Target, an NTP pyrophosphohydrolase MazG-like domain-containing protein (possibly one domain of it): MNLEELKEKQMAQMKKKDCLPKDQIEVVLHLVEEVGEVAEAIRENQSKEDFENEVADVLWQLNKLAWIRGINLEEVFLRKLKKNEER

Starting nanobody, numbered sequentially rather than by an antibody scheme: QVQLQESGGGLVQAGGSLRLSCAASERNRGIKAMGWFRQAPGREREFLAQISRGGLITYYAESVKDRTTISRDNAKNTVYLEMNNLNADDTGIYFCAAATIENSRRADGMDYWGQGTQVTVSS

A model of the two together, with the target as the first chain:
């Protein structure tokens, strides 16, 4: 399953629960919060499972932002990799 | 599982202020939002306010937003509701609730509920 398929599954679940994101600034604020939780998981030496869940929550917010902006994350990331290789 | 306990209810004079607390038994990393609902006799639970896990995002019901503040203290795992300029229509049972999905402002979108605390507004 690729990144685009994961995003599609996430957005389908959110649609079914009537919680699709509507405000990209709010999504960015949620993203900041989830990054903070990853940092806290490290600082507090939380369990592997708890850390993995916080990392997944970061991706969850990135997928919401990509959906709002119409971004294919795999294509954008691969394009960035190629750019960095040429530097 | 998370247990939610409300406090701060009771009798309040009209024009006065309400200050409720909701303590969570533990930090549950799956909880994305916490909020407050209220229920008058014979009516459905009404959304009042919600705050995100990190405290950066708040939502308020339009009917109360000009006199209501939700806040949280993550060190204490506690969420607070302040409401000013109370009137008789504010009488009811106030419930703390928590959701594992953000932006869920409906009662049927909440995963955990407190037992509720009675607030009665006298004239």
């Amino acid at each position: 399953m690729n990144l685009e398929e994961l995003k599609e599954k996430q957005m389908a679940q959110m649609k079914k629960k009537d919680c699709l994101p509507k405000d990209q600034i709010e999504v960015v604020l949620h993203l900041v919060e989830e990054v903070g939780e990853v940092a806290e998981a490290i600082r507090e030496n939380q369990s592997k499972e708890d850390f993995e869940n916080e990392v997944a929550d970061v991706l969850w917010q990135l997928n919401k932002l990509a959906w709002i902006r119409g971004i294919n994350l795999e294509e954008v990331f691969l394009r960035k990799l190629k750019k960095n290789e040429e530097r | 599982q998370v247990q939610l306990q409300e406090s701060g209810g009771g009798l309040v004079q009209a024009g006065g202020s309400l200050r409720l607390s909701c303590a969570a038994s533990e930090r549950n990393r799956g909880i994305k939002a916490m909020g407050w609902f209220r229920q008058a006799p014979g009516r459905e639970r009404e959304f009042l306010a919600q705050i995100s896990r990190g405290g950066l995002i708040t939502y308020y019901a339009e009917s109360v937003k000009d006199r209501t503040t939700i806040s949280r203290d993550n060190a204490k795992n506690t969420v607070y509701l302040e409401m000013n300029n109370l009137n008789a229509d504010d009488t009811g049972i106030y419930f703390c609730a928590a959701a594992t999905i953000e932006n869920s402002r409906r009662a049927d979108g909440m995963d955990y509920w407190g037992q509720g605390t009675q607030v009665t507004v006298s004239s």

The site was mostly helical and rich in acidic residues. The binder's CDR1 and R53 formed salt bridges with target carboxylates, while CDR2 hydrogen-bonded to target E33 and lay against E26, L29 and H30. CDR3 reached the target's K17–C19 stretch, along with H30, Q61 and K64.

All structures and binding effects here were predicted from modelled interfaces, not measured. Each candidate carried mutations in the nanobody and was compared with the incumbent, the best design up to that point.

## Candidate 1: the CDR2 glycines

G54→D/G55→P was computed to be strongly unfavorable. Both glycines had hydrogen-bonded to target E33 through their backbone, and the mutant could not be placed reliably. Proline has no amide hydrogen to donate, and aspartate would bring negative charge near E33, so either could have been responsible.

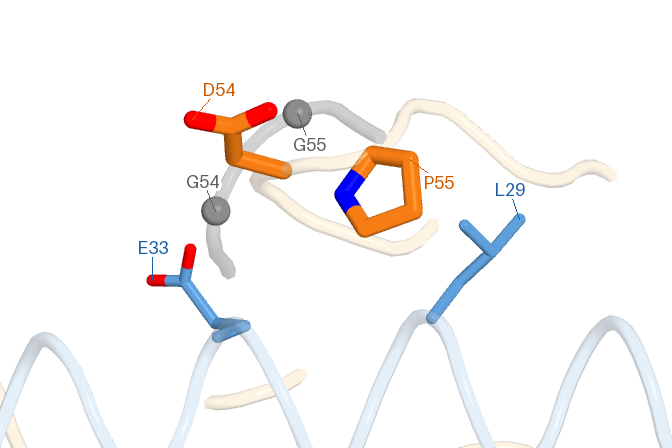
G54→D/G55→P near target L29 and E33, with old side chains in gray, new ones in orange and target residues in blue. Only one of the repeated predictions is pictured each time, with dashes for its possible hydrogen bonds; the discussion ignores those that don't recur across predictions.

## Candidate 2: all three loops

K32→G/L56→F/I101→V was expected to hurt. In the incumbent, K32 paired with target E34 and D57, L56 held target E33, and I101 rested on target K17 and C19. The mutant's binding mode was uncertain. Losing a lysine over acidic residues is a plausible cause, but the other mutations could also have contributed.

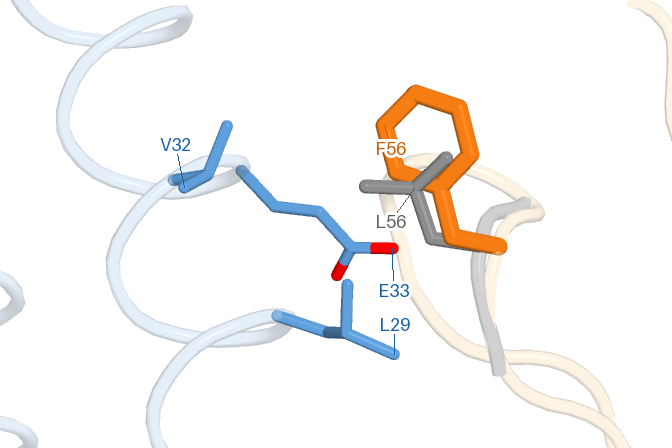
L56→F beside target L29, V32 and E33.

## Candidate 3: positions 102, 103 and 109

With E102→D/N103→G/G109→D, the modelled interface neither improved nor deteriorated appreciably. The shorter D102 kept the glutamate's contact with target H30, hydrogen bond to Q61 and salt bridge to K64, suggesting that either acid could serve. Position 103 stayed peripheral, and D109 newly touched target K17 without a net benefit.

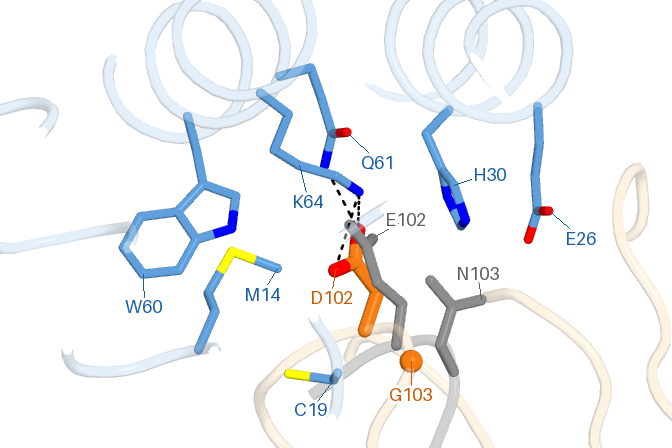
E102→D/N103→G with target C19, H30, Q61 and K64.

## Candidate 4: aromatics at 59 and 103

Y59→F/N103→Y was computed to be roughly neutral. Without its hydroxyl, F59 still leaned on target E26 but lost the hydrogen bond. Y103 made a hydrogen bond and close contact with target H30, which the asparagine had only brushed. Binder E102 traded its bond to target Q61 for one to W60 and also met M14 and C19. Gains and losses may have cancelled.

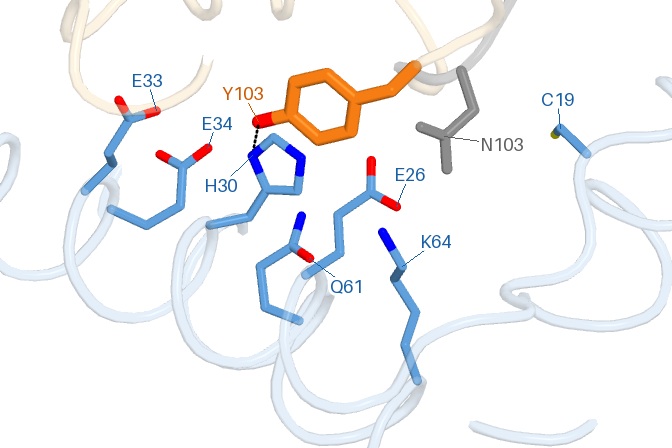
N103→Y near target E26, H30 and E34.

## Candidate 5: along CDR2

The modelled interface deteriorated with S52→T/I57→W/Y59→R. The contacts alone did not explain this: T52 kept the bond to target E33, W57 added one to target E26, and R59 formed a salt bridge there. CDR3 gained contacts too. However, binder G54 lost its backbone bond to E33, so the bulkier residues may have shifted the loop.

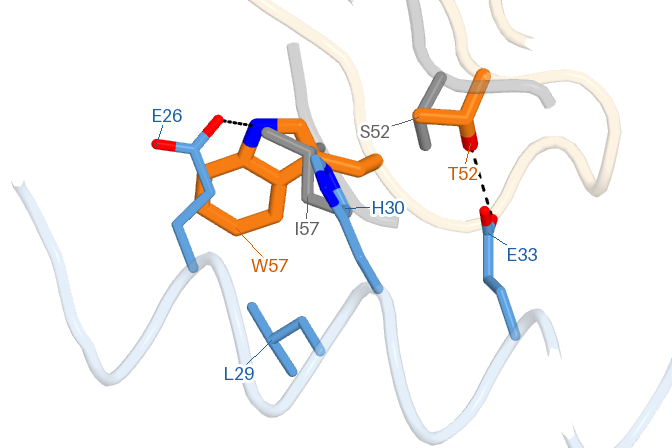
S52→T/I57→W against target E26, L29, H30 and E33.

## Candidate 6: two arginines

R29→V/R53→K was computed to be unfavorable. R29 had lain against target Q46 and paired with D50, whereas valine made no lasting contact. K53 still touched target E37 but lost the arginine's salt bridges to E34, E37, E54 and D57. Binder G54 also let go of target E33. Weaker charge pairing probably mattered, although this candidate could not show at which position.

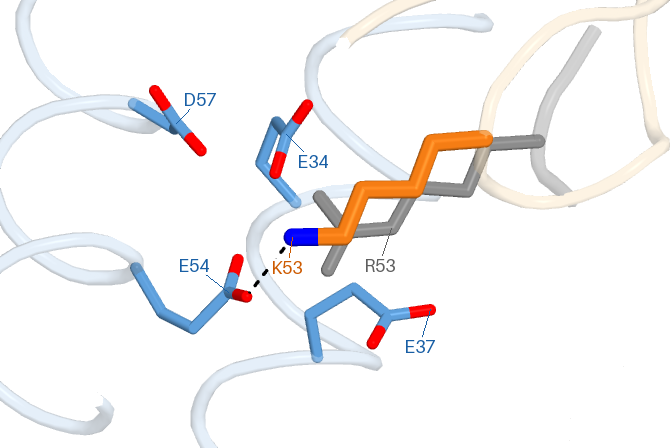
R53→K among target E34, E37, E54 and D57.

## Candidate 7: positions 56 and 57

L56→R/I57→T was expected to hurt, and the models did not settle on a dependable pose. L56 had sat against target E33, and I57 against E26, L29 and H30. Even on an acidic target, this patch offers nonpolar surface, which a charged and a small polar side chain probably covered less well.

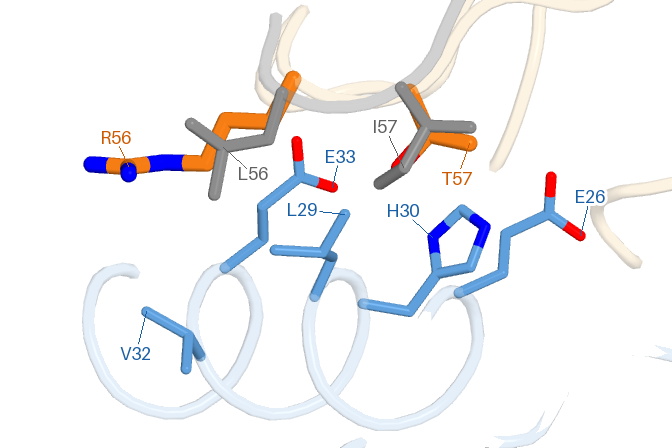
L56→R/I57→T facing target E26, L29, H30 and E33.

## Candidate 8: positions 100, 104 and 109

The modelled interface improved with T100→F/S104→V/G109→D, and this candidate became the incumbent. None of the original residues had held steady contact. Now V104 rested on target C19 and D109 on target K17, while F100 stayed off the target. Binder Y59 gained a bond to target H30, I101 reached W60, and R106 bonded to the K16 backbone, though binder K32 lost target E34.

Valine suits a nonpolar neighbor such as cysteine. Since G109→D had brought no net gain in candidate 3, V104 or an indirect effect of F100 may have been needed.

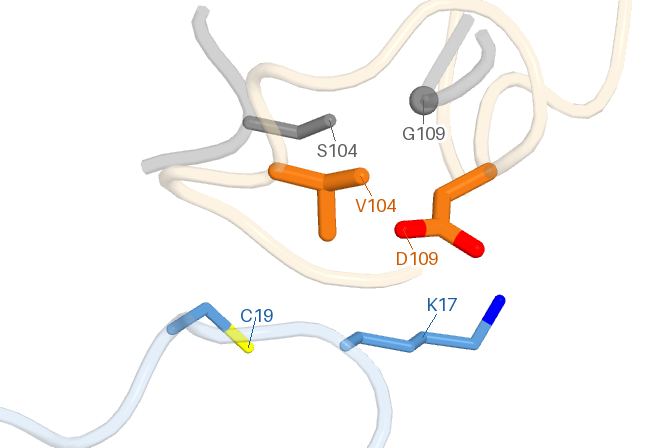
S104→V/G109→D beside target K17 and C19.

## Candidate 9: three charged residues

R29→Q/K32→L/E102→L was computed to be unfavorable. Q29 only grazed target D50, giving up the arginine's hold on Q46. L32 touched target H30 and D57 but could not replace the salt bridge to D57. L102 kept target H30 while losing Q61 and K64, and binder Y59 lost its bond to H30. Nonpolar contact apparently made a poor substitute for these polar partnerships.

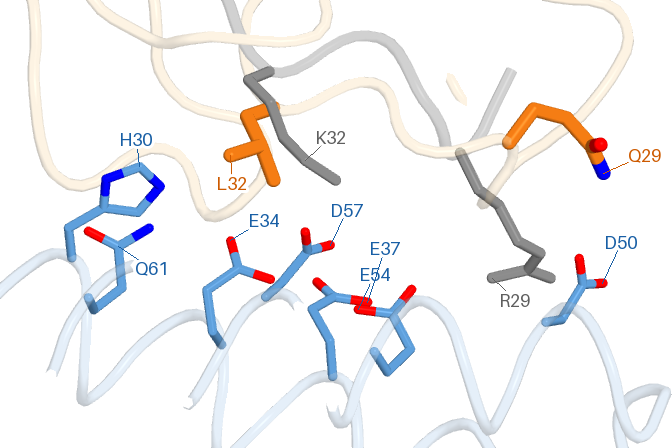
R29→Q/K32→L near target H30, D50 and D57.

## Candidate 10: positions 57 and 103

I57→V/N103→G was expected to help, and both mutations were carried forward. The smaller V57 still covered target E26, L29 and H30 but no longer touched E33. G103, like the asparagine, only skimmed target C19, while binder D109 now formed a salt bridge with target K17. Less bulk may have let CDR2 settle, or glycine may have freed CDR3; the two were not separated.

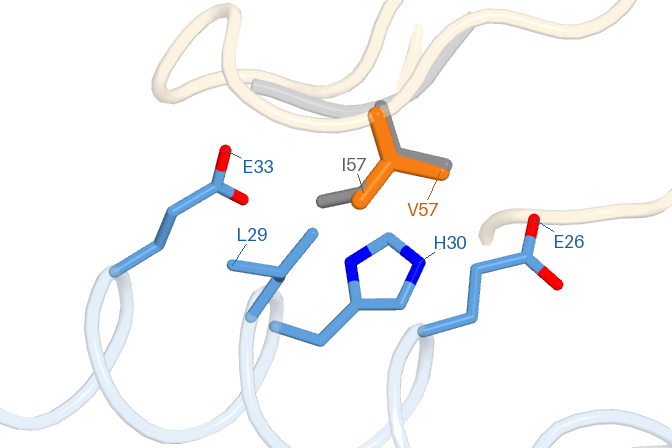
I57→V with target E26, L29, H30 and E33.

## Candidate 11: positions 32, 57 and 104

With K32→N/V57→Y/V104→R, the modelled interface deteriorated sharply. No trustworthy pose emerged, so the explanation rests on the old contacts. Asparagine could not reproduce K32's salt bridge with target D57, tyrosine might crowd the target's E26/L29/H30 patch, and arginine put positive charge where V104 had met target K17 and C19.

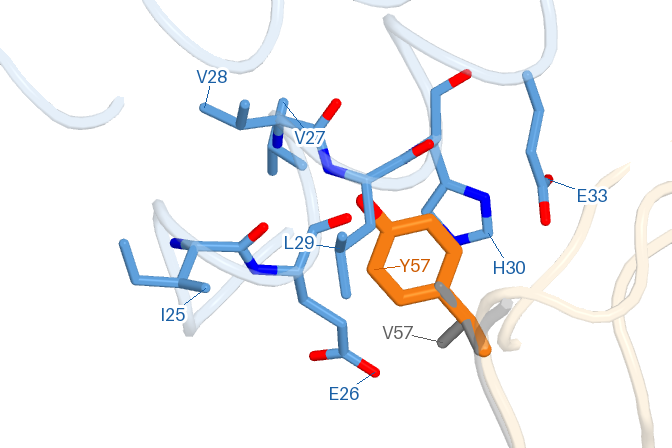
V57→Y laid onto the earlier design's pose, near target E26, L29 and H30.

## Candidate 12: starting residues in CDR3

G103→N/V104→S/D109→G was expected to hurt. N103 stayed marginal, S104 made only faint contact with target K17 and C19, and G109 lost the salt bridge to K17. Binder R106 and Y59 also lost their bonds to target K16 and H30, despite some gains elsewhere. Because F100 and V57 remained, this reversion supported a contribution from the three CDR3 positions as a group.

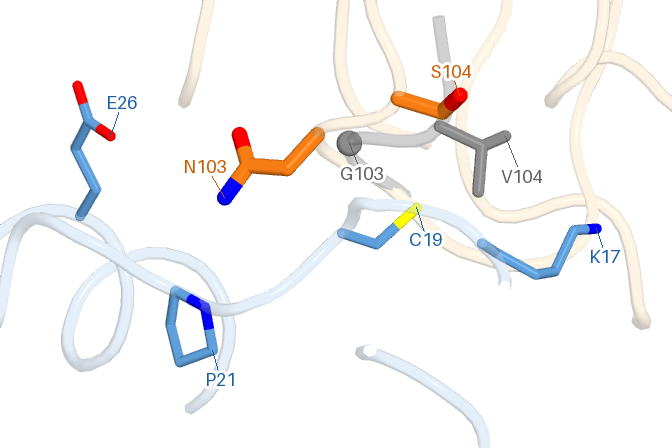
G103→N/V104→S near target K17, C19 and P21.

## Candidate 13: positions 101, 110 and 111

I101→L/M110→F/D111→E was computed to be favorable and gave a new incumbent. The isoleucine had touched target Q13, K17 and W60, whereas leucine lay against K17, C19 and W60. Binder K32 regained its salt bridge with target E34, while binder R106 slipped off K17. Leucine's branching may fit this largely nonpolar surface better. Positions 110 and 111 had no steady contact before or after, but could have influenced loop shape.

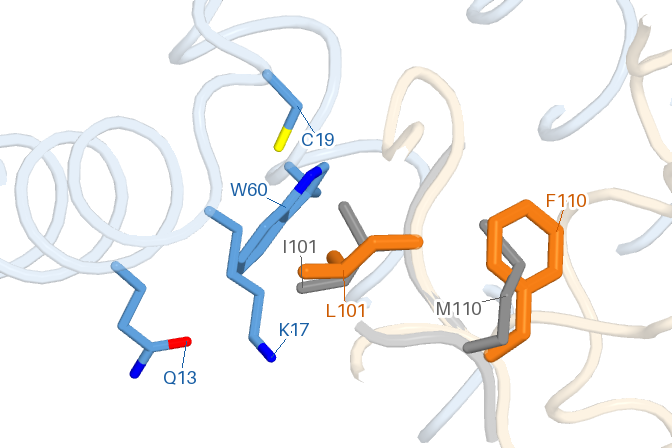
I101→L/M110→F with target Q13, K17, C19 and W60.

## Candidate 14: positions 34, 53 and 108

M34→T/R53→K/D108→E left the modelled interface about as favorable as before. Binder positions 34 and 108 remained away from the target. K53 kept the salt bridge to target E37 but dropped E34, E54 and D57. Arginine's wider network therefore looked dispensable in this background, which suggests that R29→V contributed to the decline in candidate 6.

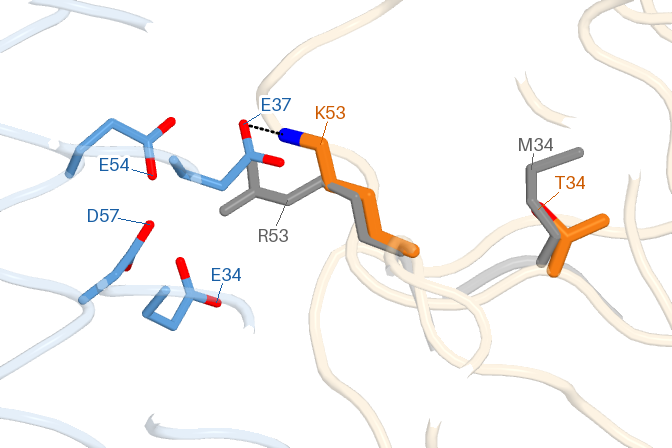
M34→T/R53→K with target E34, E37, E54 and D57.

## Candidate 15: positions 56, 57 and 102

L56→I/V57→I/E102→L was computed to be unfavorable. I56 preserved the leucine's contacts, but I57 lost target L29. As in candidate 9, L102 gave up target Q61 and K64, and binder Y59 lost its bond to H30. New salt bridges from binder R27 and R29 did not compensate. The repeat pointed toward a need for the acid at 102, though that mutation was never tested alone.

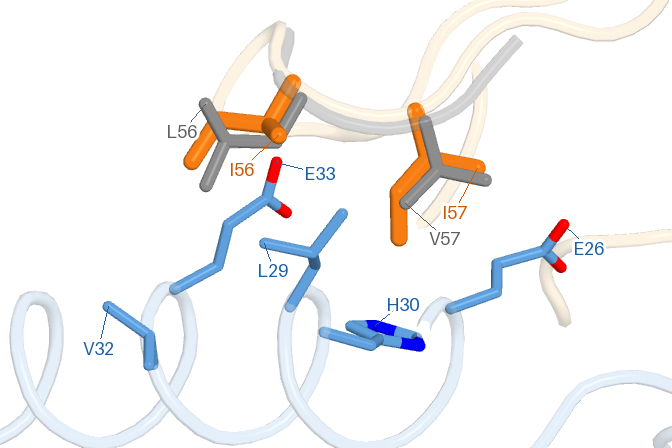
L56→I/V57→I against target E26, L29, H30 and E33.

## Candidate 16: positions 29, 57 and 103

R29→Y/V57→I/G103→N was expected to hurt substantially. Y29 still lay against target Q46 and D50, but it reduced the salt bridge with E44 to a hydrogen bond and lost the bond to Q46. I57 and N103 made much the same contacts as their predecessors, while binder L56 lost target L29 and Y59 gained E26. Losing the charge while undoing candidate 10 could explain the direction, but the contacts hardly accounted for the size.

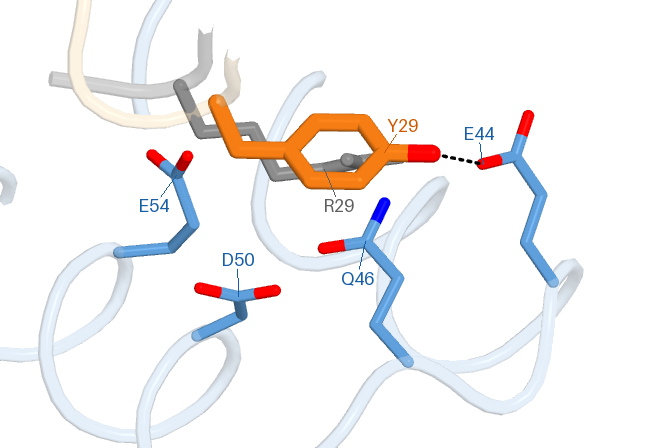
R29→Y near target E44, Q46, D50 and E54.

## What the target favors

The best design was candidate 13, which carried I57→V/T100→F/I101→L/N103→G/S104→V/G109→D/M110→F/D111→E. Its interface was predicted with confidence and computed to be far more favorable than the starting one.

Final sequence: QVQLQESGGGLVQAGGSLRLSCAASERNRGIKAMGWFRQAPGREREFLAQISRGGLVTYYAESVKDRTTISRDNAKNTVYLEMNNLNADDTGIYFCAAAFLEGVRRADDFEYWGQGTQVTVSS

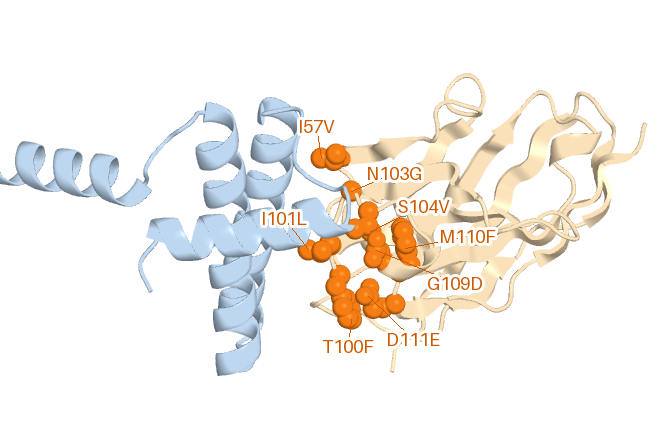
The final complex, with the target in pale blue, the binder in pale orange and side chains that differ from the start as orange spheres.

Every candidate combined mutations, so preferences at single positions remain inferences. The predictions favor positive binder residues over the acidic face: R27 near target E40, R29 near E44 and D50, K32 against E34 and D57, and arginine or lysine at 53 near E37.

In CDR2, they favor keeping S52, the glycines at 54 and 55, and L56 around target E33. A compact valine at 57 suits target E26, L29 and H30, with Y59 bonding to H30 alongside.

In CDR3, they favor nonpolar L101 and V104 against the target's K17/C19/W60 surface, an acid at 102 for target Q61 and K64, and glycine at 103. Binder D109 pairs with target K17, and R106 holds the K16 backbone.

The predictions argue against removing the charges at binder positions 29, 32 or 102, putting aspartate and proline in the CDR2 turn, or placing a large aromatic at 57. Extra contacts alone did not reliably improve predicted binding.